# Fitting a minibinder to a PRD domain-containing protein

An arginine sits in a loop of our target, a PRD domain-containing protein from Bacilli, offering a positive charge, a long stem and backbone atoms that can form hydrogen bonds. Our starting binder, 69 residues in three helices, meets this loop and the helices nearby. All structures and binding outcomes here are computed, not measured.

Target sequence: MISVKKVLNSSVVLVEKEEQELIALGRGIGYGKKPGDFISDEEVDKIFLSIDTMKSAQFFELIDEIPIQYFEMTKSIVTLAEKASLNNLNTNIYLTLSDHLHFAVERYEKGLNVSNRLQWEISNYYPKEYEIGLRAISVLAEAFHCKLPEEEAANIAFHLINAQTDTTVVSNGMEKAKLVGTIISMVRYAVMQPIDTNSVHYSRFVTHVRYFVDRYFSQGLIDEKEDELYRQMWSLYPNAMDIATKVKAYIDKTYDTQIPENEIAYLGVHINRLMNHSSMNS

Starting binder: SALEAFEERFPGFEEWFEENIKKFEEQLAEAKSKHEKRGALNFLNTLLMQRAFYEAGKAQAIIEDMLAQ

Predicted structure:
Amino acid sequence: MISVKKVLNSSVVLVEKEEQELIALGRGIGYGKKPGDFISDEEVDKIFLSIDTMKSAQFFELIDEIPIQYFEMTKSIVTLAEKASLNNLNTNIYLTLSDHLHFAVERYEKGLNVSNRLQWEISNYYPKEYEIGLRAISVLAEAFHCKLPEEEAANIAFHLINAQTDTTVVSNGMEKAKLVGTIISMVRYAVMQPIDTNSVHYSRFVTHVRYFVDRYFSQGLIDEKEDELYRQMWSLYPNAMDIATKVKAYIDKTYDTQIPENEIAYLGVHINRLMNHSSMNS
Amino acid sequence: SALEAFEERFPGFEEWFEENIKKFEEQLAEAKSKHEKRGALNFLNTLLMQRAFYEAGKAQAIIEDMLAQ
């Protein structure tokens, strides 16, 4: 029994099946549907994306903006992967790879490709995934008349590697990137000073944000009940801690979580250094 | 050592990564629409996936060196 919870567009519908919220993809599947309606299994011969590991709101905005042809392209690529014995791919790949292909084609049209430093390593240690990436480039060339560089095969291969349960590559990369960018933007606006983006302090701040987000999504945040640094940072640098607390409030509310105070203190240290060294003269 | 062998496969990775992080930062700073912001974040995601692979390999090499002692 598949029930409609929300129609996102004519081809993408949020559904409930077996008490689990899923994304159903299919040409025309959302046409004429309302919350509470049912979808037959025959209409849904397409992918069910699991959202139990991510907040549903951020997925809805992303899914709505990706043209359906990229989801169809991703299905073709996943079919090739399954034929090559890459089985049990996490269905999240339909979102992550489709979004990647969308922007890969767009960047190509603008002459702005993302290089891949690990192409040789991927071709040697993940030859199946790399070969599928090469075939994906050929399919994209036919569909969109673009000749993506061979390095892009490695970028595509990463999405296949991420979708496998035994890989060393961390999943949720898209959500990590979004959160990193959001935190950086929030801090830059809140500091209300010119920030020298060439400074060591800015680079260390960005690096810390990346590592914090990495720990957050891997459930590796450290919750030390000792709040000595937290109290010290509030006492010494209340402006930096006010900013860090706004970041905490955003994340806690957006993801319905509770970031430990020691992690906010760490963020405050980096914000404080950024604030004290952001001027043109120190 | 395994760490030395690993690092020789990726000469200049840190410099390459920081150069591309600057490209991300420029894209984000210039982004004016929701779509352009998503494009910058997609660029960052592609870099972060490469970084994650690099860090995992480096960590594995360190563990191999420790176990060999």
């Amino acid at each position: 029994m598949i029930s409609v919870k929300k129609v996102l567009n004519s081809s993408v519908v949020l559904v409930e099946k077996e008490e689990q919220e899923l994304i159903a993809l299919g040409r025309g599947i959302g046409y004429g549907k309302k919350p509470g309606d049912f979808i037959s299994d025959e209409e849904v011969d397409k992918i069910f994306l699991s959202i139990d590991t991510m907040k549903s709101a951020q997925f809805f905005e992303l899914i709505d903006e990706i043209p359906i042809q990229y989801f169809e392209m991703t299905k073709s690529i996943v079919t090739l992967a399954e034929k090559a014995s890459l089985n049990n791919l996490n269905t999240n790949i339909y979102l992550t790879l489709s979004d990647h292909l969308h922007f890969a084609v767009e960047r190509y049209e603008k002459g702005l490709n993302v290089s891949n430093r690990l192409q040789w390593e991927i071709s040697n240690y993940y030859p199946k995934e790399y070969e599928i990436g090469l075939r994906a480039i050929s399919v994209l060339a036919e569909a969109f008349h673009c000749k993506l560089p061979e390095e892009e095969a490695a970028n595509i291969a990463f999405h296949l590697i991420n979708a496998q349960t035994d890989t060393t590559v961390v999943s949720n990369g898209m959500e990590k990137a979004k959160l990193v960018g959001t935190i950086i933007s929030m801090v830059r606006y809140a500091v209300m000073q010119p920030i020298d983006t060439n400074s060591v302090h800015y680079s260390r701040f960005v690096t810390h944000v990346r590592y914090f987000v990495d720990r957050y999504f891997s459930q590796g945040l450290i919750d030390e009940k000792e709040d000595e640094l937290y109290r010290q940072m509030w006492s010494l640098y209340p402006n930096a801690m006010d900013i860090a607390t706004k970041v905490k409030a955003y994340i806690d509310k957006t993801y319905d979580t509770q970031i430990p105070e020691n992690e906010i203190a760490y963020l405050g240290v980096h914000i404080n250094r950024l604030m004290n060294h952001s001027s043109m003269n120190s | 050592s395994a760490l030395e062998a690993f690092e020789e496969r990726f000469p200049g990775f840190e410099e390459w990564f920081e150069e591309n992080i600057k490209k991300f930062e420029e894209q984000l700073a210039e982004a004016k629409s929701k779509h352009e912001k998503r494009g910058a974040l997609n660029f960052l995601n592609t870099l972060l996936m490469q970084r994650a692979f690099y860090e995992a390999g480096k960590a594995q090499a360190i563990i191999e060196d420790m176990l060999a002692q």

Each design mutates the working design, the best so far, and is compared with it. Mutated residues are the binder's, and the partners they touch are the target's.

## 1. N42H+F53L

Problem: In helix 3, Asn42 hydrogen-bonds to Asp99 and Arg107 and touches Phe103. Phe53 rests against Leu118, Ile122, Tyr126 and Phe158. Does N42H+F53L weaken predicted binding?

Solution: Yes, greatly. No reliable placement emerges. Histidine may crowd a polar site, or leucine may underfill a hydrophobic one.

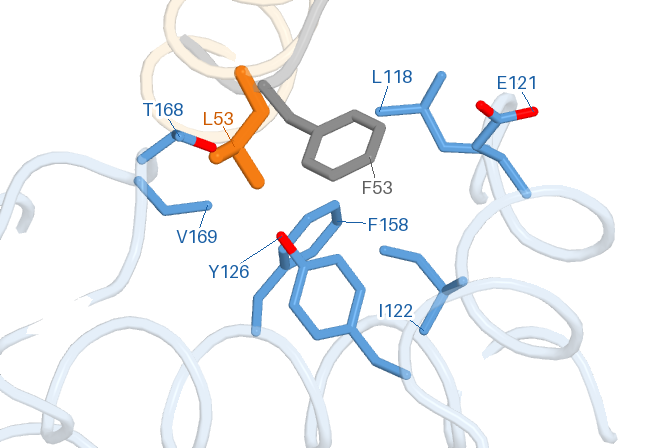
F53L near target Leu118, Ile122, Tyr126 and Phe158, with the old side chain gray, the new one orange and target residues blue. In every panel, a dashed line is a polar contact in that particular model; the text follows the consensus of the predictions, so the two can differ.

## 2. N42H+N45L

Problem: Asn42 links Asp99 and Arg107, while Asn45, a turn away, touches Met174. Is N42H+N45L expected to keep, gain or lose binding?

Solution: It is expected to lose a great deal. The complex is again uncertain. Suspicion falls on the shared histidine, though it is not tested alone.

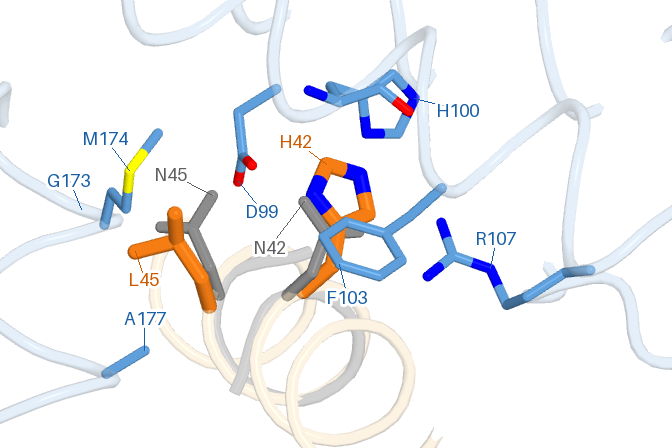
N42H+N45L near target Asp99, Phe103, Arg107 and Met174.

## 3. P11G+Q50S

Problem: The backbone of loop residue Pro11 hydrogen-bonds to Arg117. Gln50, in helix 3, bonds to the backbone of Ser115 and Arg117 and touches Asn116, Leu118 and Phe158. Is P11G+Q50S a weaker or stronger predicted partner?

Solution: Apparently neither. Gly11 keeps the backbone bond, while Ser50 reaches only Phe158. New contacts from binder Phe13 to Leu118 and binder Trp16 to Ser115 may compensate.

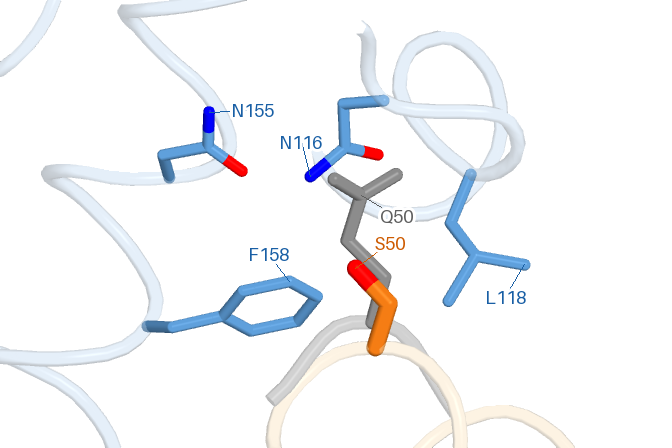
Q50S near target Asn116, Leu118 and Phe158.

## 4. K34R+T46F+F53L+A56I

Problem: Along helix 3, Lys34 grazes Glu61 and Glu65, Thr46 touches Val114, Phe53 occupies the hydrophobic patch around Ile122, and Ala56 has no regular partner. Is K34R+T46F+F53L+A56I predicted to bind less well than the working design?

Solution: Yes, weaker binding is predicted. The binder finds no dependable position. Leu53 recurs from design 1, but added bulk at 46 or 56 could also be responsible.

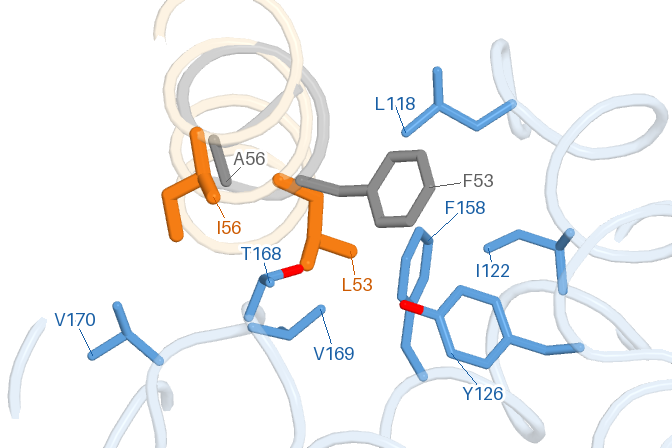
F53L+A56I near target Leu118, Ile122, Tyr126 and Phe158.

## 5. E15P+N42D

Problem: Glu15, in helix 2, has no lasting target contact. Asn42 bonds to both acidic Asp99 and basic Arg107. What is E15P+N42D likely to do to predicted binding?

Solution: Likely enhance it, so this becomes the working design. The binder repositions, and Asp42 forms a salt bridge with Arg107, hydrogen-bonds to His100 and touches Phe103. Charge pairing plausibly helps, although Pro15 could contribute without touching the target.

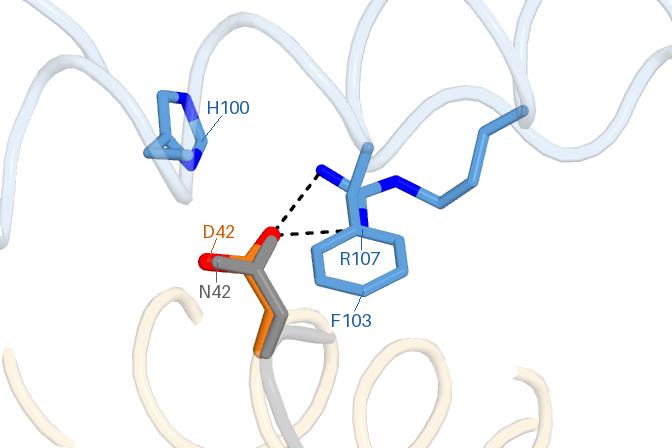
N42D near target His100, Phe103 and Arg107.

## 6. Q60L+L67F

Problem: Gln60 and Leu67, late in helix 3, have no regular partners. Does Q60L+L67F weaken predicted binding?

Solution: No, modelled binding looks unaffected, and the working design stays. In an altered placement, Leu60 meets Tyr189, Ala190 and Lys246, and Phe67 meets Thr245, Lys246 and Ala249. Extra contact here apparently adds little.

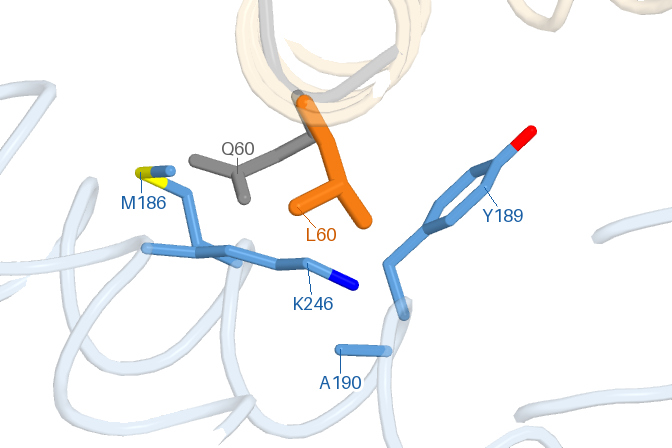
Q60L near target Tyr189, Ala190 and Lys246.

## 7. F10R+L67A

Problem: Phe10, in helix 1, lies against Leu118 and Glu121, while Leu67 is unengaged. Should we expect F10R+L67A to keep, gain or lose binding?

Solution: It is expected to keep it. The binder moves, and Arg10 retains both partners while adding a salt bridge to Glu121. Ala67 stays free. The charge pair may merely offset the lost ring.

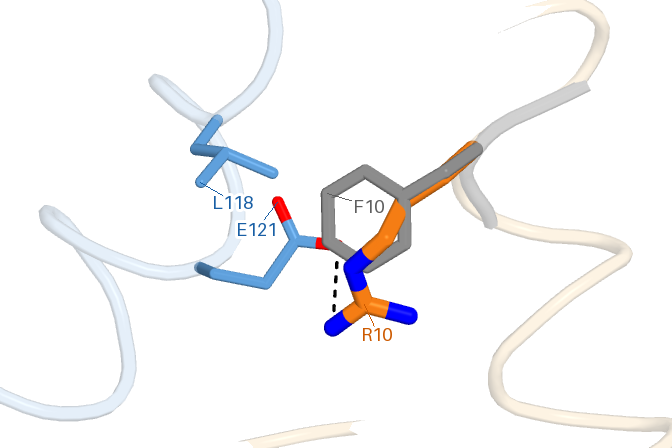
F10R near target Leu118 and Glu121.

## 8. S1G+N20D+D42H+A52P

Problem: Terminal Ser1 and helix 3's Ala52 lack partners, and Asn20 in helix 2 brushes Ser115. Asp42 engages His100, Phe103 and Arg107. Is S1G+N20D+D42H+A52P predicted to be weaker or stronger?

Solution: Much weaker, it appears. No trustworthy complex forms, as with every His42 variant so far. Histidine cannot supply the negative charge for Arg107, and proline may also disrupt helix 3.

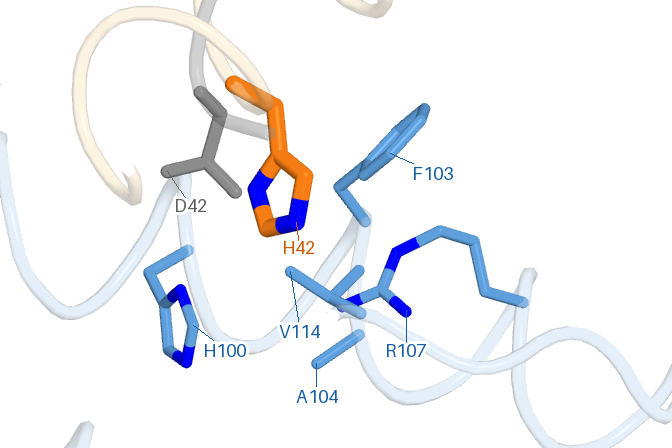
D42H near target His100, Phe103 and Arg107.

## 9. P11K+F43A

Problem: Pro11 bonds to Arg117 through its backbone, and Phe43 in helix 3 leans on Val114. Would P11K+F43A be expected to bind less well?

Solution: No, better binding is predicted, and both mutations join the working design. Lys11 keeps the backbone bond, and Ala43 touches Arg107. As the binder resettles, its Gly39 backbone bonds to Arg107 and its Phe24 reaches Val114, though its Met49 leaves His159. Removing the ring may permit a closer fit, but neither mutation is isolated.

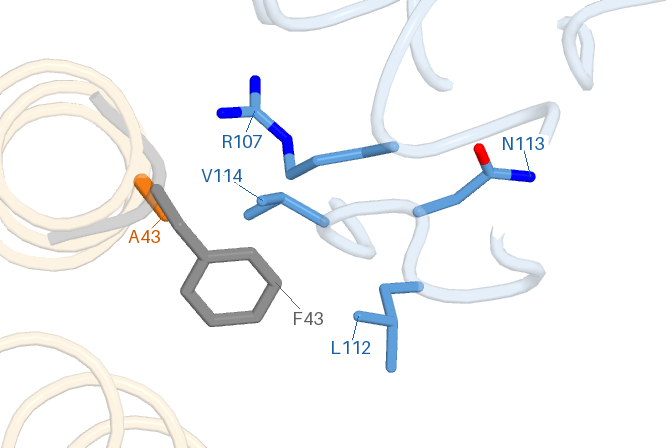
F43A near target Arg107 and Val114.

## 10. R9G+F10Y+N45D+Q50D

Problem: Arg9, in helix 1, pairs with Glu121 and bonds to Arg117's backbone. Phe10 touches Leu118 and Glu121, Asn45 is now free, and Gln50 bonds to the backbone of Ser115 and Arg117. What is R9G+F10Y+N45D+Q50D likely to do to computed binding?

Solution: Likely diminish it sharply. Tyr10 adds a hydrogen bond to Glu121 and Asp45 stays free, but Gly9 loses its partners, Asp50 loses Ser115, and binder Lys11 releases Arg117. Since serine is tolerated at 50, the lost Arg9 salt bridge or a charge beside Leu118 and Phe158 seems likelier to matter than shortening that side chain.

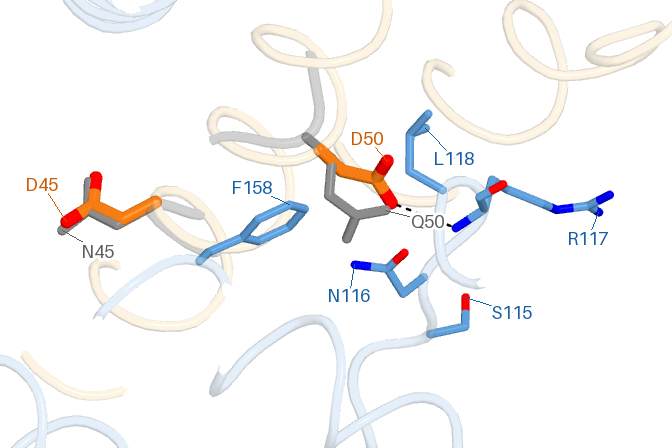
N45D+Q50D near target Ser115, Arg117, Leu118 and Phe158.

## 11. F17Y+L48N

Problem: Neither Phe17 in helix 2 nor Leu48 in helix 3 consistently touches the target. Does F17Y+L48N weaken predicted binding?

Solution: No, it looks unchanged. Although the binder moves, both replacements remain out of contact, which probably explains the tolerance.

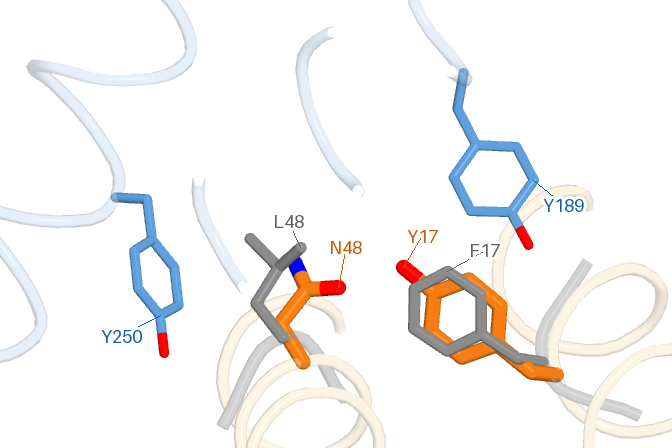
F17Y+L48N with target Tyr189 and Tyr250.

## 12. R38M+E64S

Problem: In helix 3, Arg38 forms salt bridges with Glu65 and Asp99 and touches Leu62 and Phe103. Glu64 bonds to Ser185 and Met186's backbone and touches Tyr189. Is R38M+E64S expected to keep, gain or lose binding?

Solution: It is predicted to keep it. Met38 lies against Leu62, Glu65 and Phe103, Ser64 disengages, and binder Lys34 loses its salt bridge to Glu61. Nonpolar contact at 38 may substitute for charge pairing.

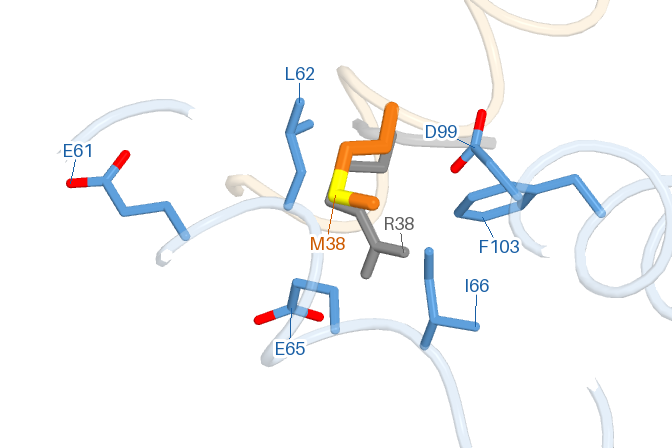
R38M near target Leu62, Glu65, Asp99 and Phe103.

## 13. A2S+F10M

Problem: In helix 1, Ala2 touches Tyr189, and Phe10 touches Leu118 and Glu121. Is A2S+F10M a weaker or stronger predicted partner?

Solution: Apparently neither. Ser2 loses contact, while Met10 settles against Arg117 and Leu118. As in design 7, a long side chain seems able to replace the ring.

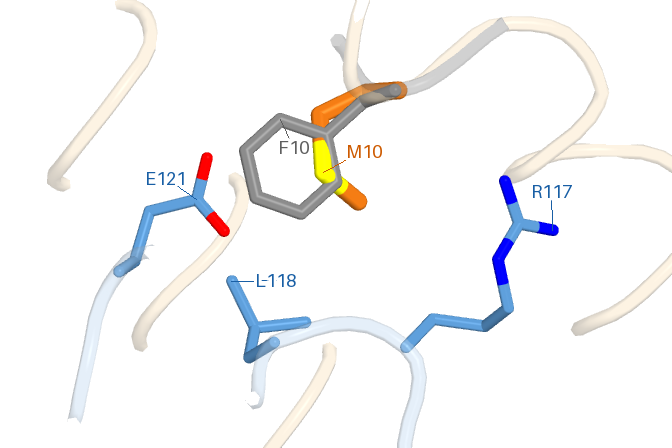
F10M near target Arg117, Leu118 and Glu121.

## 14. D42N+F53M+A59E+Q60E

Problem: Asp42 pairs with Arg107, and Phe53 now touches Leu118, Ile122, Tyr126 and Ala177. Ala59 is free, while Gln60 bonds to Thr182 and touches Ser185. Is weaker binding predicted for D42N+F53M+A59E+Q60E?

Solution: Yes, it is. Asn42 returns to hydrogen-bonding with Asp99 and Arg107, and binder Gly39 releases Arg107. Met53 trades Ala177 for Phe158, and neither glutamate finds a partner. A cost for losing the salt bridge would fit design 5, though the other mutations cloud that inference.

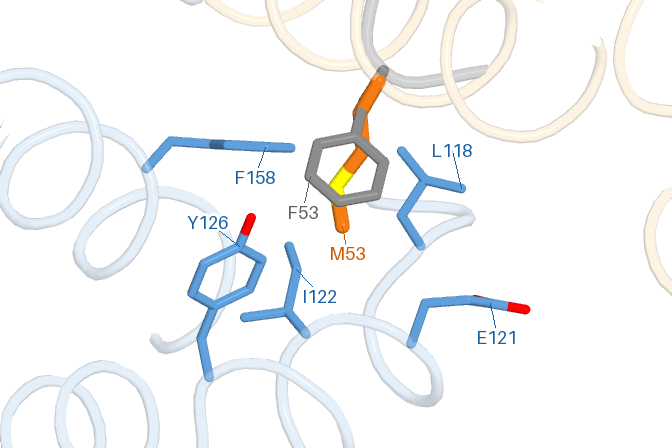
F53M near target Leu118, Ile122, Tyr126 and Phe158.

## 15. F17Y+K23F+F24Y+F53M

Problem: In helix 2, Phe17 is unengaged, Lys23 skims Leu112 and Phe24 touches Val114. Phe53 sits against the patch around Ile122. What is F17Y+K23F+F24Y+F53M likely to do to modelled binding?

Solution: Likely enhance it, and all four mutations are carried forward. Tyr17 and Phe23 have no regular partners, Tyr24 keeps Val114, and Met53 meets Leu118, Ile122, Tyr126 and Phe158. Flexible methionine may suit this patch, but it also appears in design 14, which is predicted to be weaker, and the contacts do not clearly explain the gain.

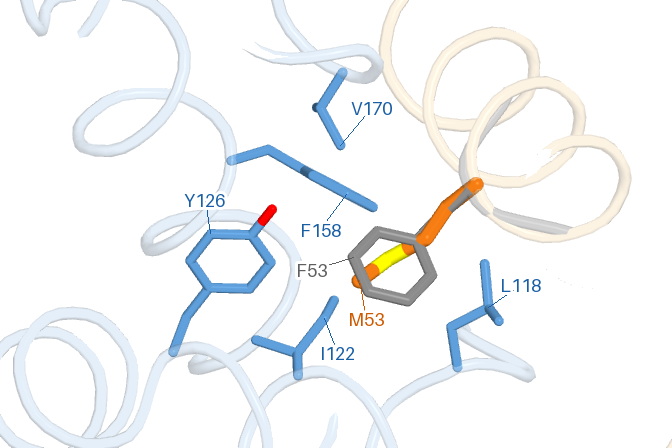
F53M with target Leu118, Ile122, Tyr126 and Phe158.

## 16. R9T+F13R+E55D+I63Y

Problem: Arg9 engages Glu121 and Arg117's backbone, and Phe13 in helix 2 rests on Arg117. In helix 3, Glu55 forms a salt bridge with Arg210, and Ile63 is free. Does R9T+F13R+E55D+I63Y weaken predicted binding?

Solution: Yes, it does. Thr9 and Asp55 lose contact, while Tyr63 reaches Tyr250. Arg13 takes over Arg9's bonds but brings its own positive charge near Arg117. Binder Lys11, Trp16 and Tyr24 lose interactions with the target loop, so a poorer fit there may compound the loss of Arg210.

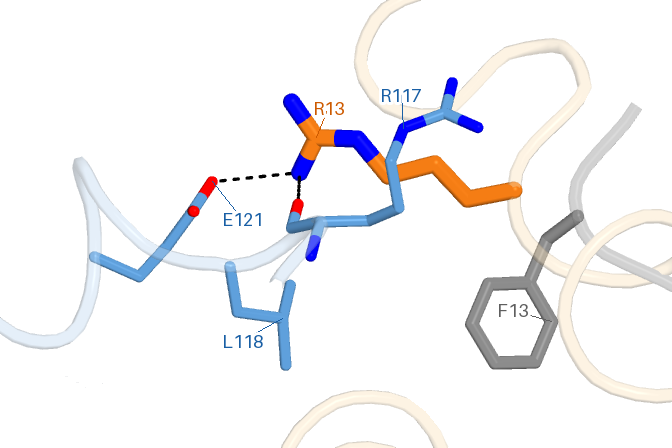
F13R near target Arg117, Leu118 and Glu121.

## 17. L44I+E55L

Problem: In helix 3, Leu44 has no steady partner, and Glu55 pairs with Arg210. Is L44I+E55L expected to keep, gain or lose binding?

Solution: It is expected to lose binding. The binder moves, and neither replacement holds the target. With design 16, this suggests that reaching Arg210 takes both glutamate's charge and its length, though neither design isolates position 55.

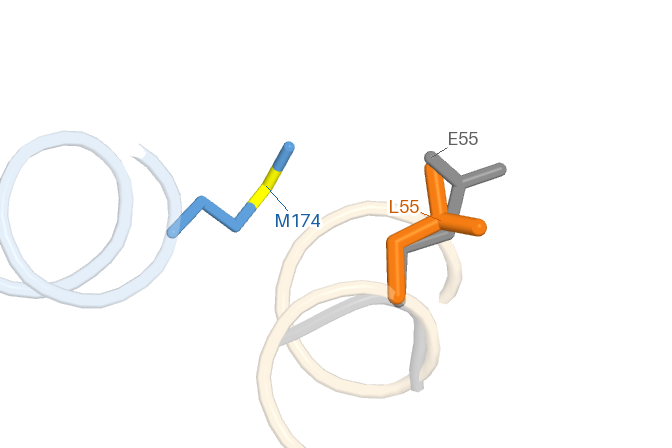
E55L with target Met174.

## What this target wants

Design 15 is the best overall, with a confidently modelled interface and far better predicted binding than the start. It carries P11K+E15P+F17Y+K23F+F24Y+N42D+F43A+F53M.

Final binder: SALEAFEERFKGFEPWYEENIKFYEEQLAEAKSKHEKRGALDALNTLLMQRAMYEAGKAQAIIEDMLAQ

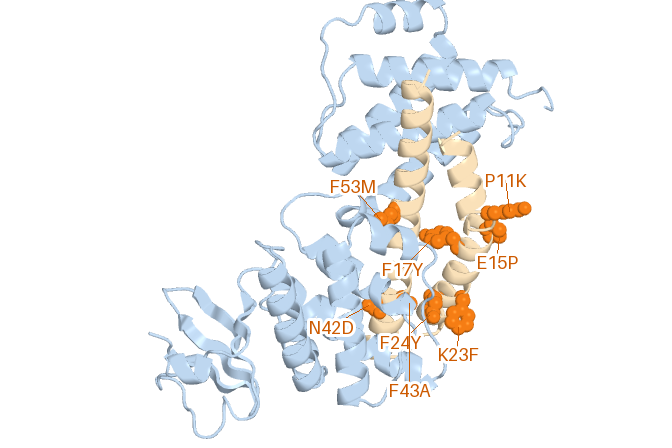
The final complex, with the target pale blue, the binder pale orange and side chains that differ from the start as orange spheres.

The predictions favor complementary charges with the right reach: binder Asp42 for target Arg107, Glu55 for Arg210 and Arg9 for Glu121. Around the target loop from Val114 to Leu118, they favor keeping the binder's aromatic Phe13, Trp16 and Tyr24, the backbone bond from position 11, and a neutral polar residue at 50. The hydrophobic patch of target Leu118, Ile122, Tyr126 and Phe158 accepts methionine or phenylalanine at binder position 53, and a small residue appears to suit 43.

There is latitude at binder positions 10 and 38, where arginine and methionine both serve, and extra hydrophobic contact near the end of helix 3 brings no predicted gain. The predictions argue most consistently against histidine at 42, and also against leucine at 53, short residues at 9 and replacing Glu55. Because every design combines mutations, each preference remains an inference.